# Sequence changes at the binder interface of the DUF2624 domain-containing protein

The target was the DUF2624 domain-containing protein from Bacillaceae.

Target sequence: MNPFLHQMINHKLNNLSAEELIAMASQYNIQITTSQAKQVIRILQQEKIDVADIQQRERLIRQIETVVGPQVAQTVKKMILSILRS

Starting binder, the first reference: MSEAEEVRRKIRELRRIFREALEEYRRGGGPSRRRILGYAILIPIYPFLLEALRAELRRLEEEEEEEEQ

Computed backbone of the complex, before any changes:
């Protein structure tokens, strides 16, 4: 239970811009449009993100699954659980 | 097993999970809107989680050094 870990993650996710997302995706050779980036930001910004909030995580995972399918939703879940199970 | 070793294991697991997702993207042929949006969701999450774990590891390694003194 490290509050600095959660605070770092929450701050970065809550302050992510569409422009930052496009730049990050480009570093992985994934080109996304401004419209696509804004759609992702809308999903992430439906609520103020707190990675420790289990009910919020479950809602976000379901929303992600509806948009892009279960495989990506499971990947997001696995990544979040990798940091929280200590 | 130490807290630092647990965090090292989590970093390796996180990197493996993300690497495998990127490989699936490349194996899927050309890009589709659904696939592009899926990876666009993953991309901001990974480096922020990774940096948070790396910061935690540095803190734990400093604590272990102090305990050995």
């Amino acid at each position: 239970m490290n509050p600095f870990l959660h605070q770092m993650i929450n701050h970065k996710l809550n302050n992510l811009s569409a422009e930052e997302l496009i730049a990050m995706a480009s570093q992985y050779n994934i080109q996304i449009t401004t419209s696509q980036a804004k759609q992702v930001i809308r999903i992430l910004q439906q609520e103020k993100i707190d990675v420790a909030d289990i009910q919020q995580r479950e809602r976000l995972i379901r929303q992600i699954e509806t948009v892009v399918g279960p495989q990506v939703a499971q990947t997001v879940k696995k990544m979040i659980l990798s940091i929280l199970r200590s | 097993m130490s807290e630092a070793e647990e965090v090292r294991r989590k970093i390796r697991e996180l990197r493996r999970i993300f690497r495998e997702a990127l490989e699936e993207y490349r194996r899927g042929g050309g890009p589709s809107r659904r696939r592009i949006l899926g990876y666009a969701i993953l991309i901001p999450i990974y480096p922020f989680l990774l940096e948070a774990l790396r910061a935690e590891l540095r803190r734990l390694e400093e604590e272990e050094e102090e305990e050995e003194q």

All structures and outcomes below are computed predictions from a structure prediction model, and none has been tested by experiment.

## L42N

The L42N mutant was a much poorer predicted binder than the starting design. Leu42, on the binder's second helix, had packed against target Val72, Thr75 and Val76. With Asn42 the model no longer settled on a dependable placement of the binder. A polar amide probably suited this largely hydrophobic patch badly. The reference kept Leu42.

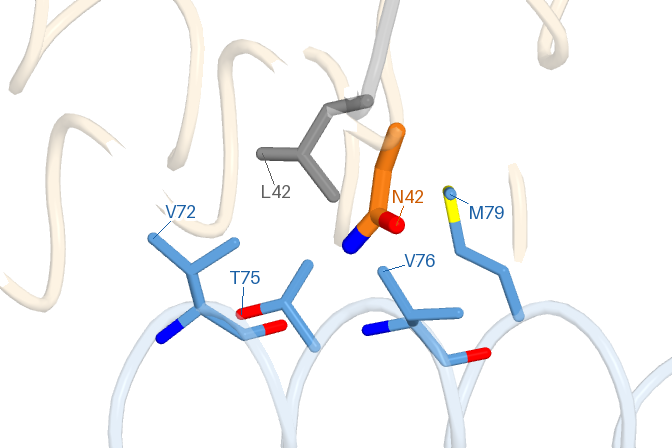
L42N, laid onto the reference's pose, with the old side chain in gray, the new one in orange and target residues Val72, Thr75, Val76 and Met79 in blue. The close-ups each come from a single predicted structure, whose polar contacts are dashed; only those that persist from model to model count as bonds in the text.

## G38Y

Changing Gly38 to tyrosine was predicted to be very harmful. Gly38, one turn before Leu42 on the second helix, had made only slight contact with target Val68 and Val72. Tyr38 packed against Val72, and binder Tyr46 gained a contact with Met79. These gains do not explain the outcome; the bulk of the new ring, where there had been no side chain, may have been the difficulty. Gly38 was retained.

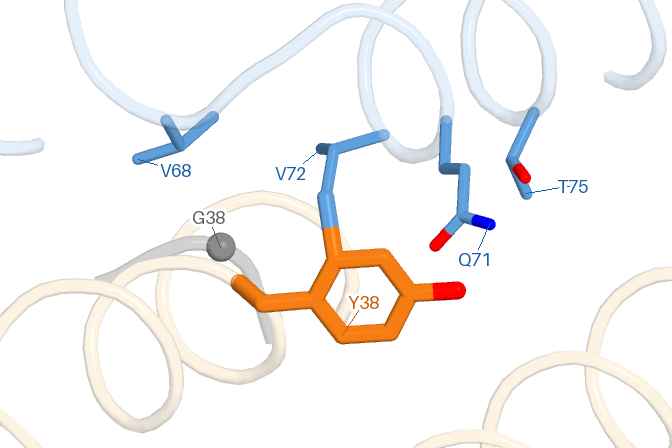
G38Y, with target residues Val68, Gln71, Val72 and Thr75.

## L42I

The L42I mutant was a better predicted binder than the reference, and became the new reference. Ile42 still packed against target Val72 and Thr75, but met Met79 where Leu42 had met Val76. The two side chains are equally hydrophobic in character and equal in size, so the gain presumably came from the branched shape of isoleucine rather than from added bulk.

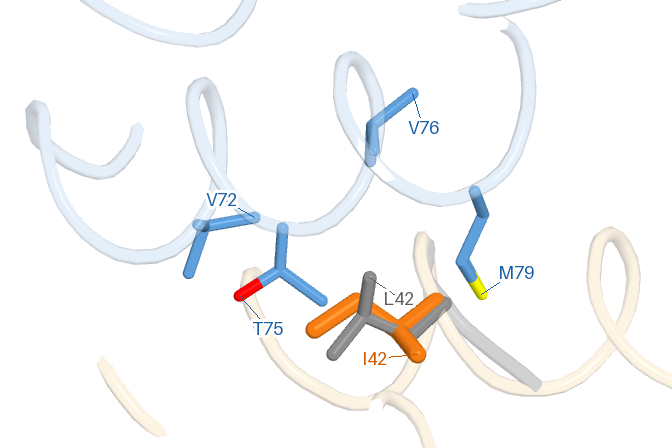
L42I, with target residues Val72, Thr75, Val76 and Met79.

## I41L

Against the Ile42 reference, I41L gave a poorer predicted binder. Ile41, on the second helix, had packed against target Val40, Ile64 and Val68. Leu41 held all three and added Ile43 and Leu44. Elsewhere, binder Glu56 lost its hydrogen bond to target Asn2 and packed against Leu5 instead. The contacts at position 41 do not account for the decline, although the different shape of leucine may have mattered. Ile41 stayed in the reference.

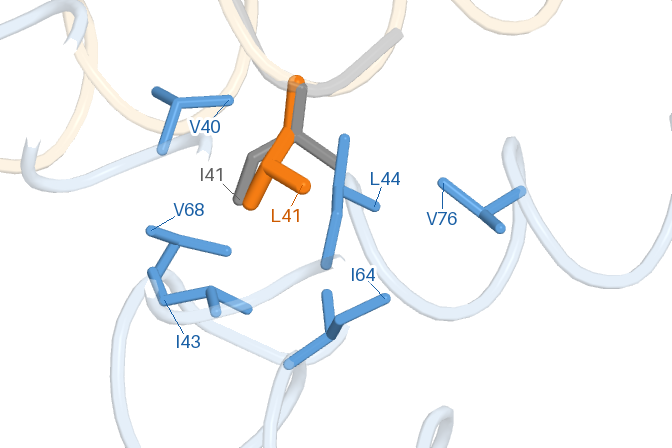
I41L, with target residues Val40, Ile43, Leu44, Ile64, Val68 and Val76.

## I43R

The change I43R was predicted to be very harmful. Ile43, on the second helix, had been in contact with target Met24, Ala25, Tyr28 and Ile30. Once arginine replaced it, no trustworthy arrangement of the complex was predicted. The likely reason is that a charged side chain was a poor substitute for a hydrophobic one among these mostly nonpolar neighbors. The reference was unchanged.

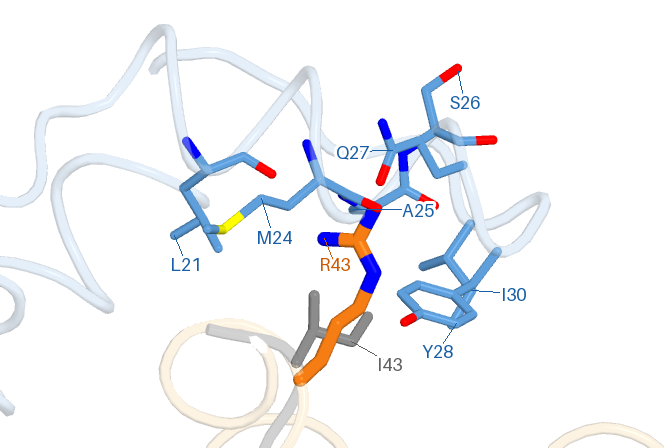
I43R, laid onto the reference's pose, with target residues Leu21, Met24, Ala25, Ser26, Gln27, Tyr28 and Ile30.

## P44D

A much poorer predicted binder resulted from P44D. In the reference, Pro44 of the second helix had packed against target Leu16 and Leu21. The model could not place the Asp44 mutant with confidence. Negative charge facing two leucines was probably unfavorable, and Pro44 was kept.

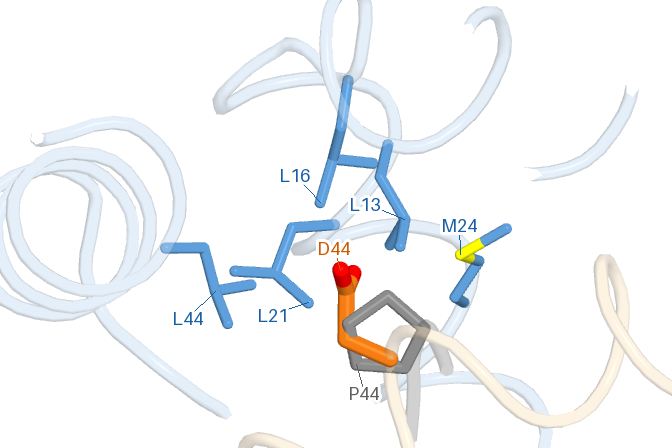
P44D, laid onto the reference's pose, with target residues Leu13, Leu16, Leu21, Met24 and Leu44.

## G38Y beside Ile42

Tried again, now with Ile42 in place, G38Y was once more predicted to be very harmful. Gly38 still lay close to target Val68 and Val72 with little real contact. This time the tyrosine mutant had no reliable predicted pose at all. As before, the added bulk may have been hard to accommodate, and the change was not carried forward.

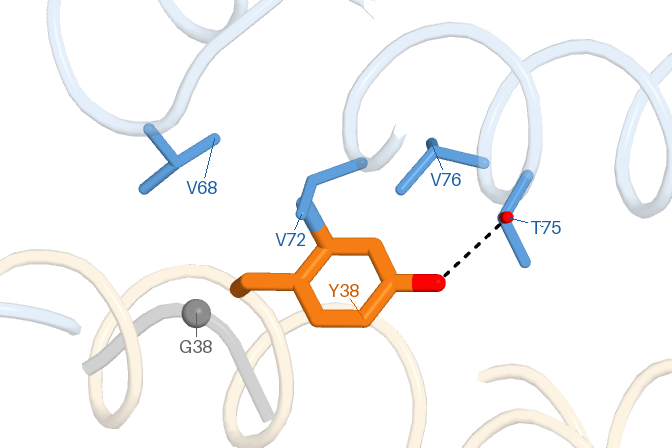
G38Y on the Ile42 reference, with target residues Val68, Val72, Thr75 and Val76.

## P44I

The P44I mutant was a poorer predicted binder than the reference. Ile44 preserved the packing of Pro44 against target Leu16 and Leu21 and added Met24, while binder Tyr46 gained Met79. Nothing was visibly lost, so the contacts leave the result unexplained. Proline remained at position 44.

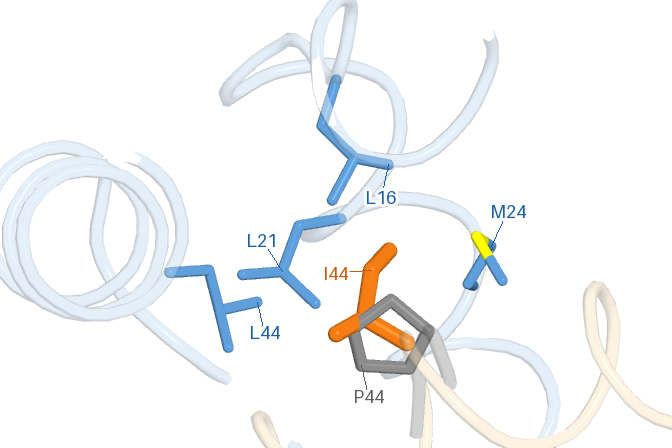
P44I, with target residues Leu16, Leu21, Met24 and Leu44.

## E56D

Shortening Glu56 to aspartate was predicted to be very harmful. Glu56, toward the end of the second helix, had both hydrogen-bonded to and packed against target Asn2. Asp56 carried the same charge but scarcely reached Asn2, and the hydrogen bond was gone. The shorter side chain probably cost the binder this contact. Glu56 was retained.

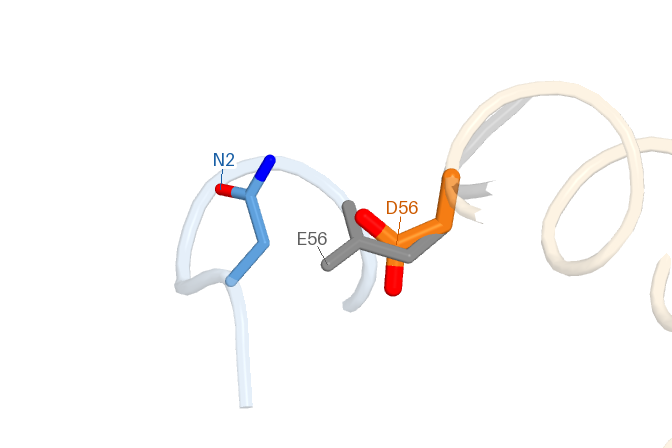
E56D, with target residue Asn2.

## I41W

The I41W mutant was a much poorer predicted binder. Trp41 kept the contacts of Ile41 with target Val40, Ile64 and Val68 and extended to Ile43 and Leu44; binder Tyr39 also gained Ile30. More contact therefore did not mean a better prediction. The large ring system may have fitted this site poorly, though the contacts do not show it. The reference kept Ile41.

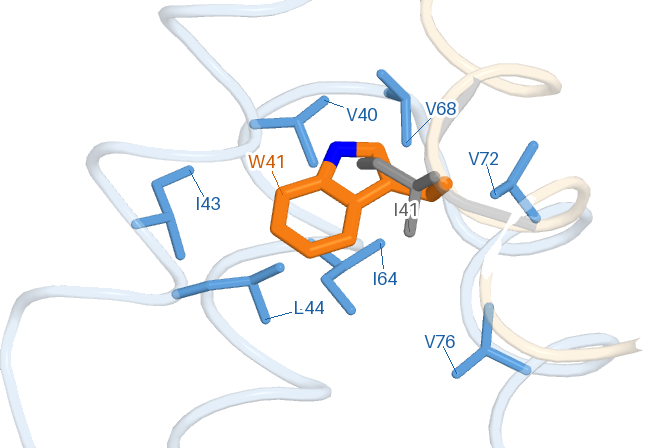
I41W, with target residues Val40, Ile43, Leu44, Ile64, Val68, Val72 and Val76.

## I17N

I17N was predicted to be harmful. Ile17, on the binder's first helix, had packed against target Lys78 and Met79. Asn17 made only marginal contact with these residues and with Ser82. Binder Ala21 gained Thr75 and Tyr39 gained Ile30, while Ala52 lost Leu5. The polar replacement probably gave up useful hydrophobic packing at position 17, and the change was set aside.

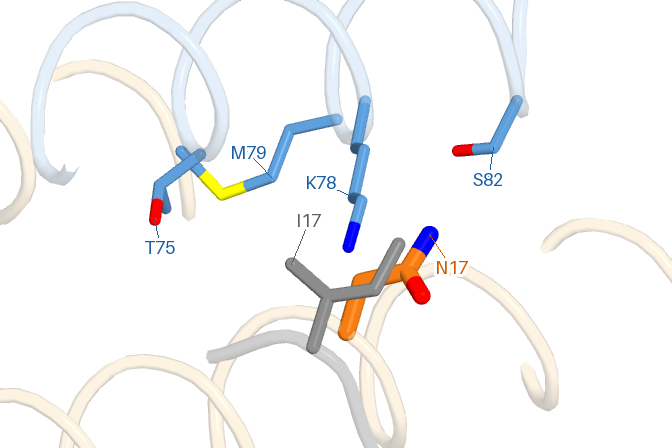
I17N, with target residues Thr75, Lys78, Met79 and Ser82.

## A40E

With A40E, the result was a much poorer predicted binder. Ala40 was a small second-helix residue resting against target Ile32. Glu40 left the model without a convincing pose. A longer, charged side chain was probably unwelcome beside a hydrophobic residue. Ala40 stayed.

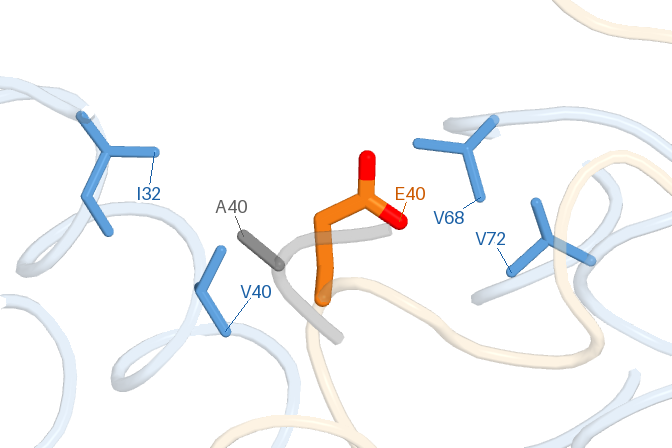
A40E, laid onto the reference's pose, with target residues Ile32, Val40, Val68 and Val72.

## I17R

The change I17R was predicted to be very harmful. Arg17 still packed against target Lys78 but lost the contact that Ile17 had made with Met79. Binder Ile45 also lost Met79, while Tyr46 gained it. Two positive charges, Arg17 and Lys78, had been brought together, and their repulsion may have contributed. The reference retained Ile17.

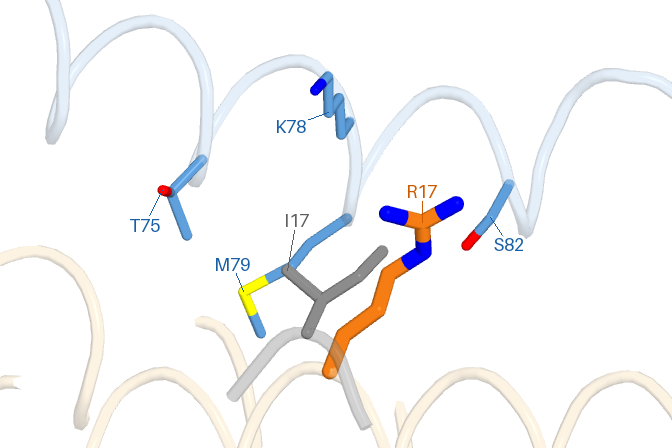
I17R, with target residues Thr75, Lys78, Met79 and Ser82.

## P44F

P44F gave a poorer predicted binder. Phe44 kept target Leu16 and Leu21 and added Leu13 and Leu44, and binder Tyr46 gained Met79. As with isoleucine at this position, wider hydrophobic contact brought no predicted benefit, and the contacts do not say why. Pro44 was kept.

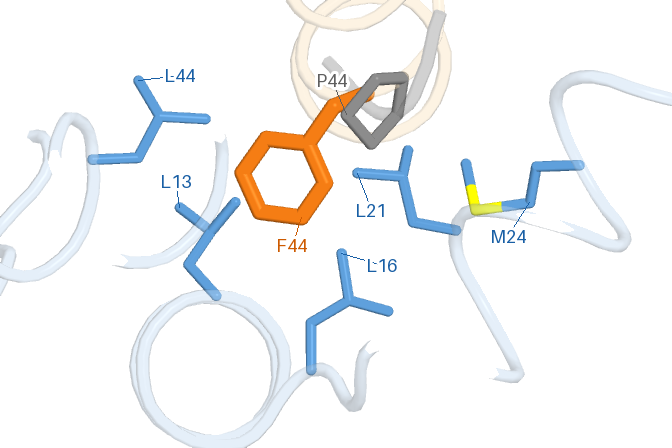
P44F, with target residues Leu13, Leu16, Leu21, Met24 and Leu44.

## L53F

The L53F mutant was a much poorer predicted binder than the reference. Leu53, late in the second helix, had packed against target Ile83. Phe53 gave up that contact and packed against Leu5 instead. The larger aromatic ring probably could not take leucine's place against Ile83. Leu53 remained.

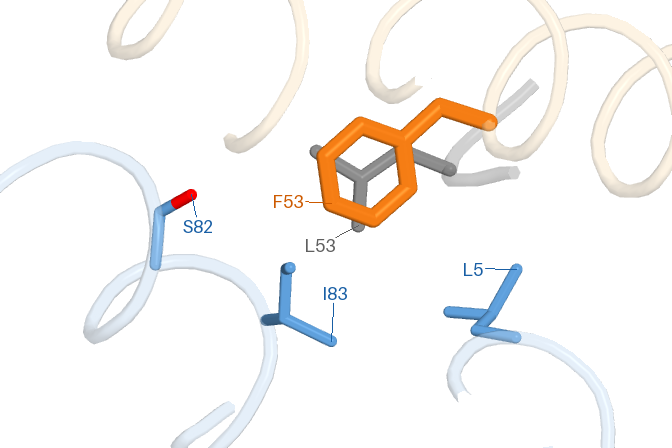
L53F, with target residues Leu5, Ser82 and Ile83.

## P47R

P47R was a better predicted binder than the reference, and was carried forward alongside Ile42. Pro47, on the second helix, had made only faint contact with target Met24. Arg47 packed against Met24 and Tyr28 and hydrogen-bonded to Gln27. Binder Tyr39 gained Ile30 and Tyr46 gained Met79, while Ile43 lost Ile30. The long, polar-ended arginine probably helped by combining packing with a hydrogen bond where proline had offered little.

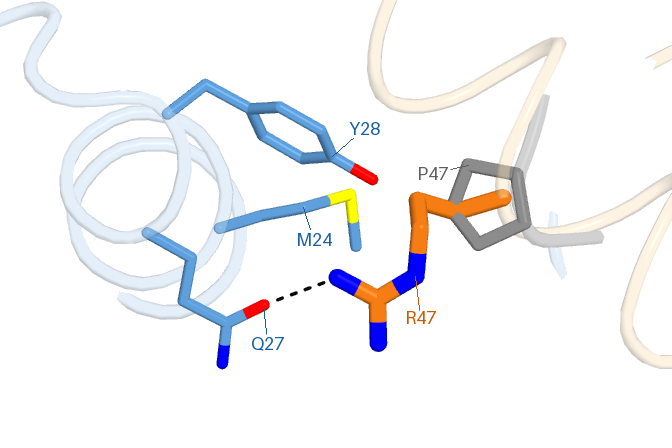
P47R, with target residues Met24, Gln27 and Tyr28.

## Y25I

Against the reference with Ile42 and Arg47, Y25I was predicted to be harmless, neither better nor poorer. Tyr25, on the first helix, had no lasting contact with the target in this reference. Ile25 packed against target Val72, and binder Ala21 gained Thr75, but Ile42 lost Val72. The gains and the loss may have roughly offset each other. The change was not adopted.

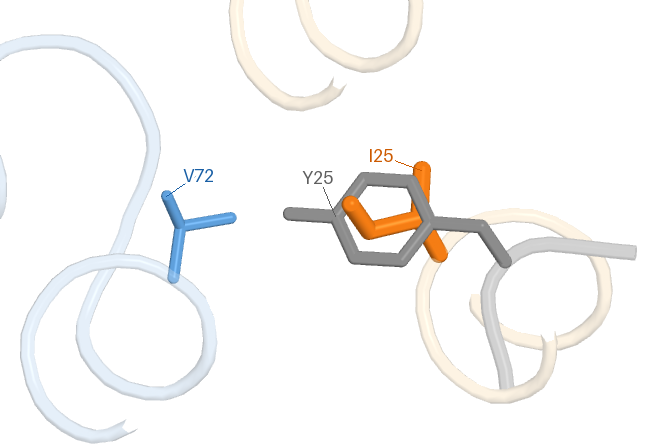
Y25I, with target residue Val72.

## E56L

The E56L mutant performed about as well as the reference in prediction. Glu56 had hydrogen-bonded to target Asn2. Leu56 could not, but it packed against Asn2, Phe4 and Leu5, and binder Leu53 gained Leu5. Hydrophobic packing had probably made up for the lost hydrogen bond, which was not available to the shorter Asp56. Glu56 nevertheless stayed in the reference.

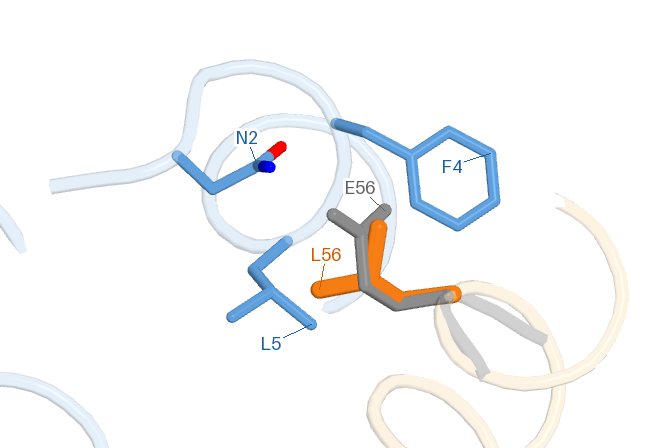
E56L, with target residues Asn2, Phe4 and Leu5.

## F48I

F48I was likewise predicted to be harmless. Phe48, on the second helix, had packed against target Lys12, Leu13, Leu16 and Met24. Ile48 kept Lys12 and Leu13, gained Ile9, and lost Leu16 and Met24. Binder Leu37 also gained Val40 and Val68. A smaller hydrophobic side chain was apparently sufficient here, perhaps helped by the new contacts. With no predicted gain, Phe48 was kept.

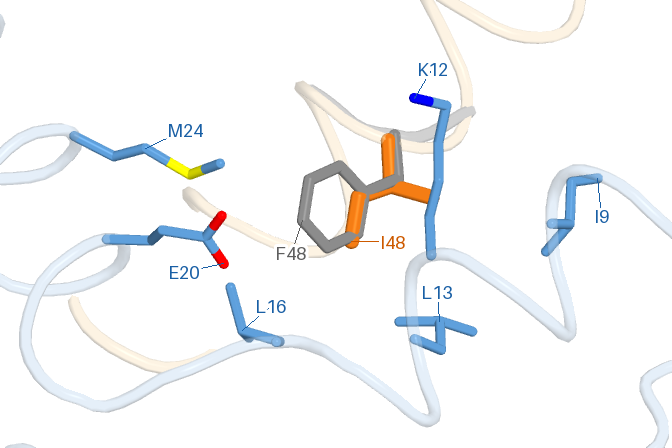
F48I, with target residues Ile9, Lys12, Leu13, Leu16, Glu20 and Met24.

## The best design: L42I with P47R

The overall best design was the P47R mutant, which carried both L42I and P47R. It was a far better predicted binder than the starting design, and its interface was predicted with confidence.

Final binder: MSEAEEVRRKIRELRRIFREALEEYRRGGGPSRRRILGYAIIIPIYRFLLEALRAELRRLEEEEEEEEQ

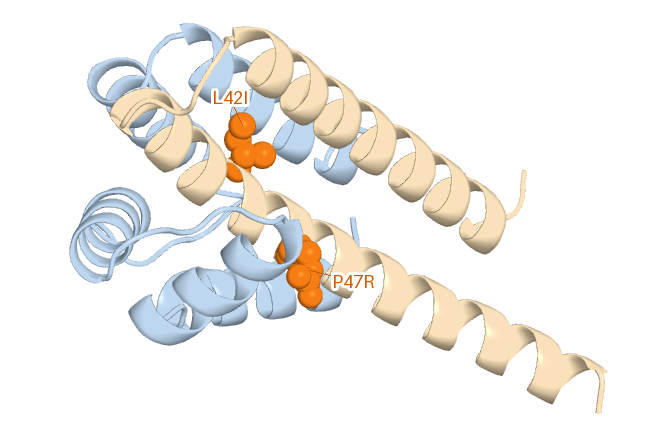
The whole final complex, with the target in pale blue, the binder in pale orange and the side chains that differ from the start as orange spheres.

## What this target wants from a binder

The predictions favor a binder whose second helix presents a closely matched hydrophobic face. Ile41 sat against target Val40, Ile64 and Val68, and neither leucine nor tryptophan improved on it. At position 42, isoleucine was preferred to leucine, and asparagine was strongly disfavored. Ile43, near Met24, Ala25 and Tyr28, did not tolerate arginine. Pro44, against Leu16 and Leu21, was preferred to aspartate, isoleucine and phenylalanine alike, so hydrophobicity alone was not enough there.

Small residues were favored at two positions: glycine at 38, where tyrosine failed twice, and alanine at 40, where glutamate failed beside Ile32. Leucine suited position 53 against Ile83 better than phenylalanine did. Position 48 was more permissive, accepting phenylalanine or isoleucine. On the first helix, Ile17 was favored against Lys78 and Met79 over asparagine and arginine, whereas position 25 accepted tyrosine or isoleucine.

Polar chemistry was favored where the target could answer it. Arg47 paired a hydrogen bond to Gln27 with packing against Met24 and Tyr28. Near Asn2, position 56 needed reach: glutamate and leucine were predicted to serve equally well, but aspartate was too short to keep the contact.

The changes to avoid, on these predictions, are polar or charged side chains at the hydrophobic positions tested and extra bulk at positions 38 and 41. Added contacts are no guarantee of improvement: several mutants touched more of the target and were still poorer predicted binders.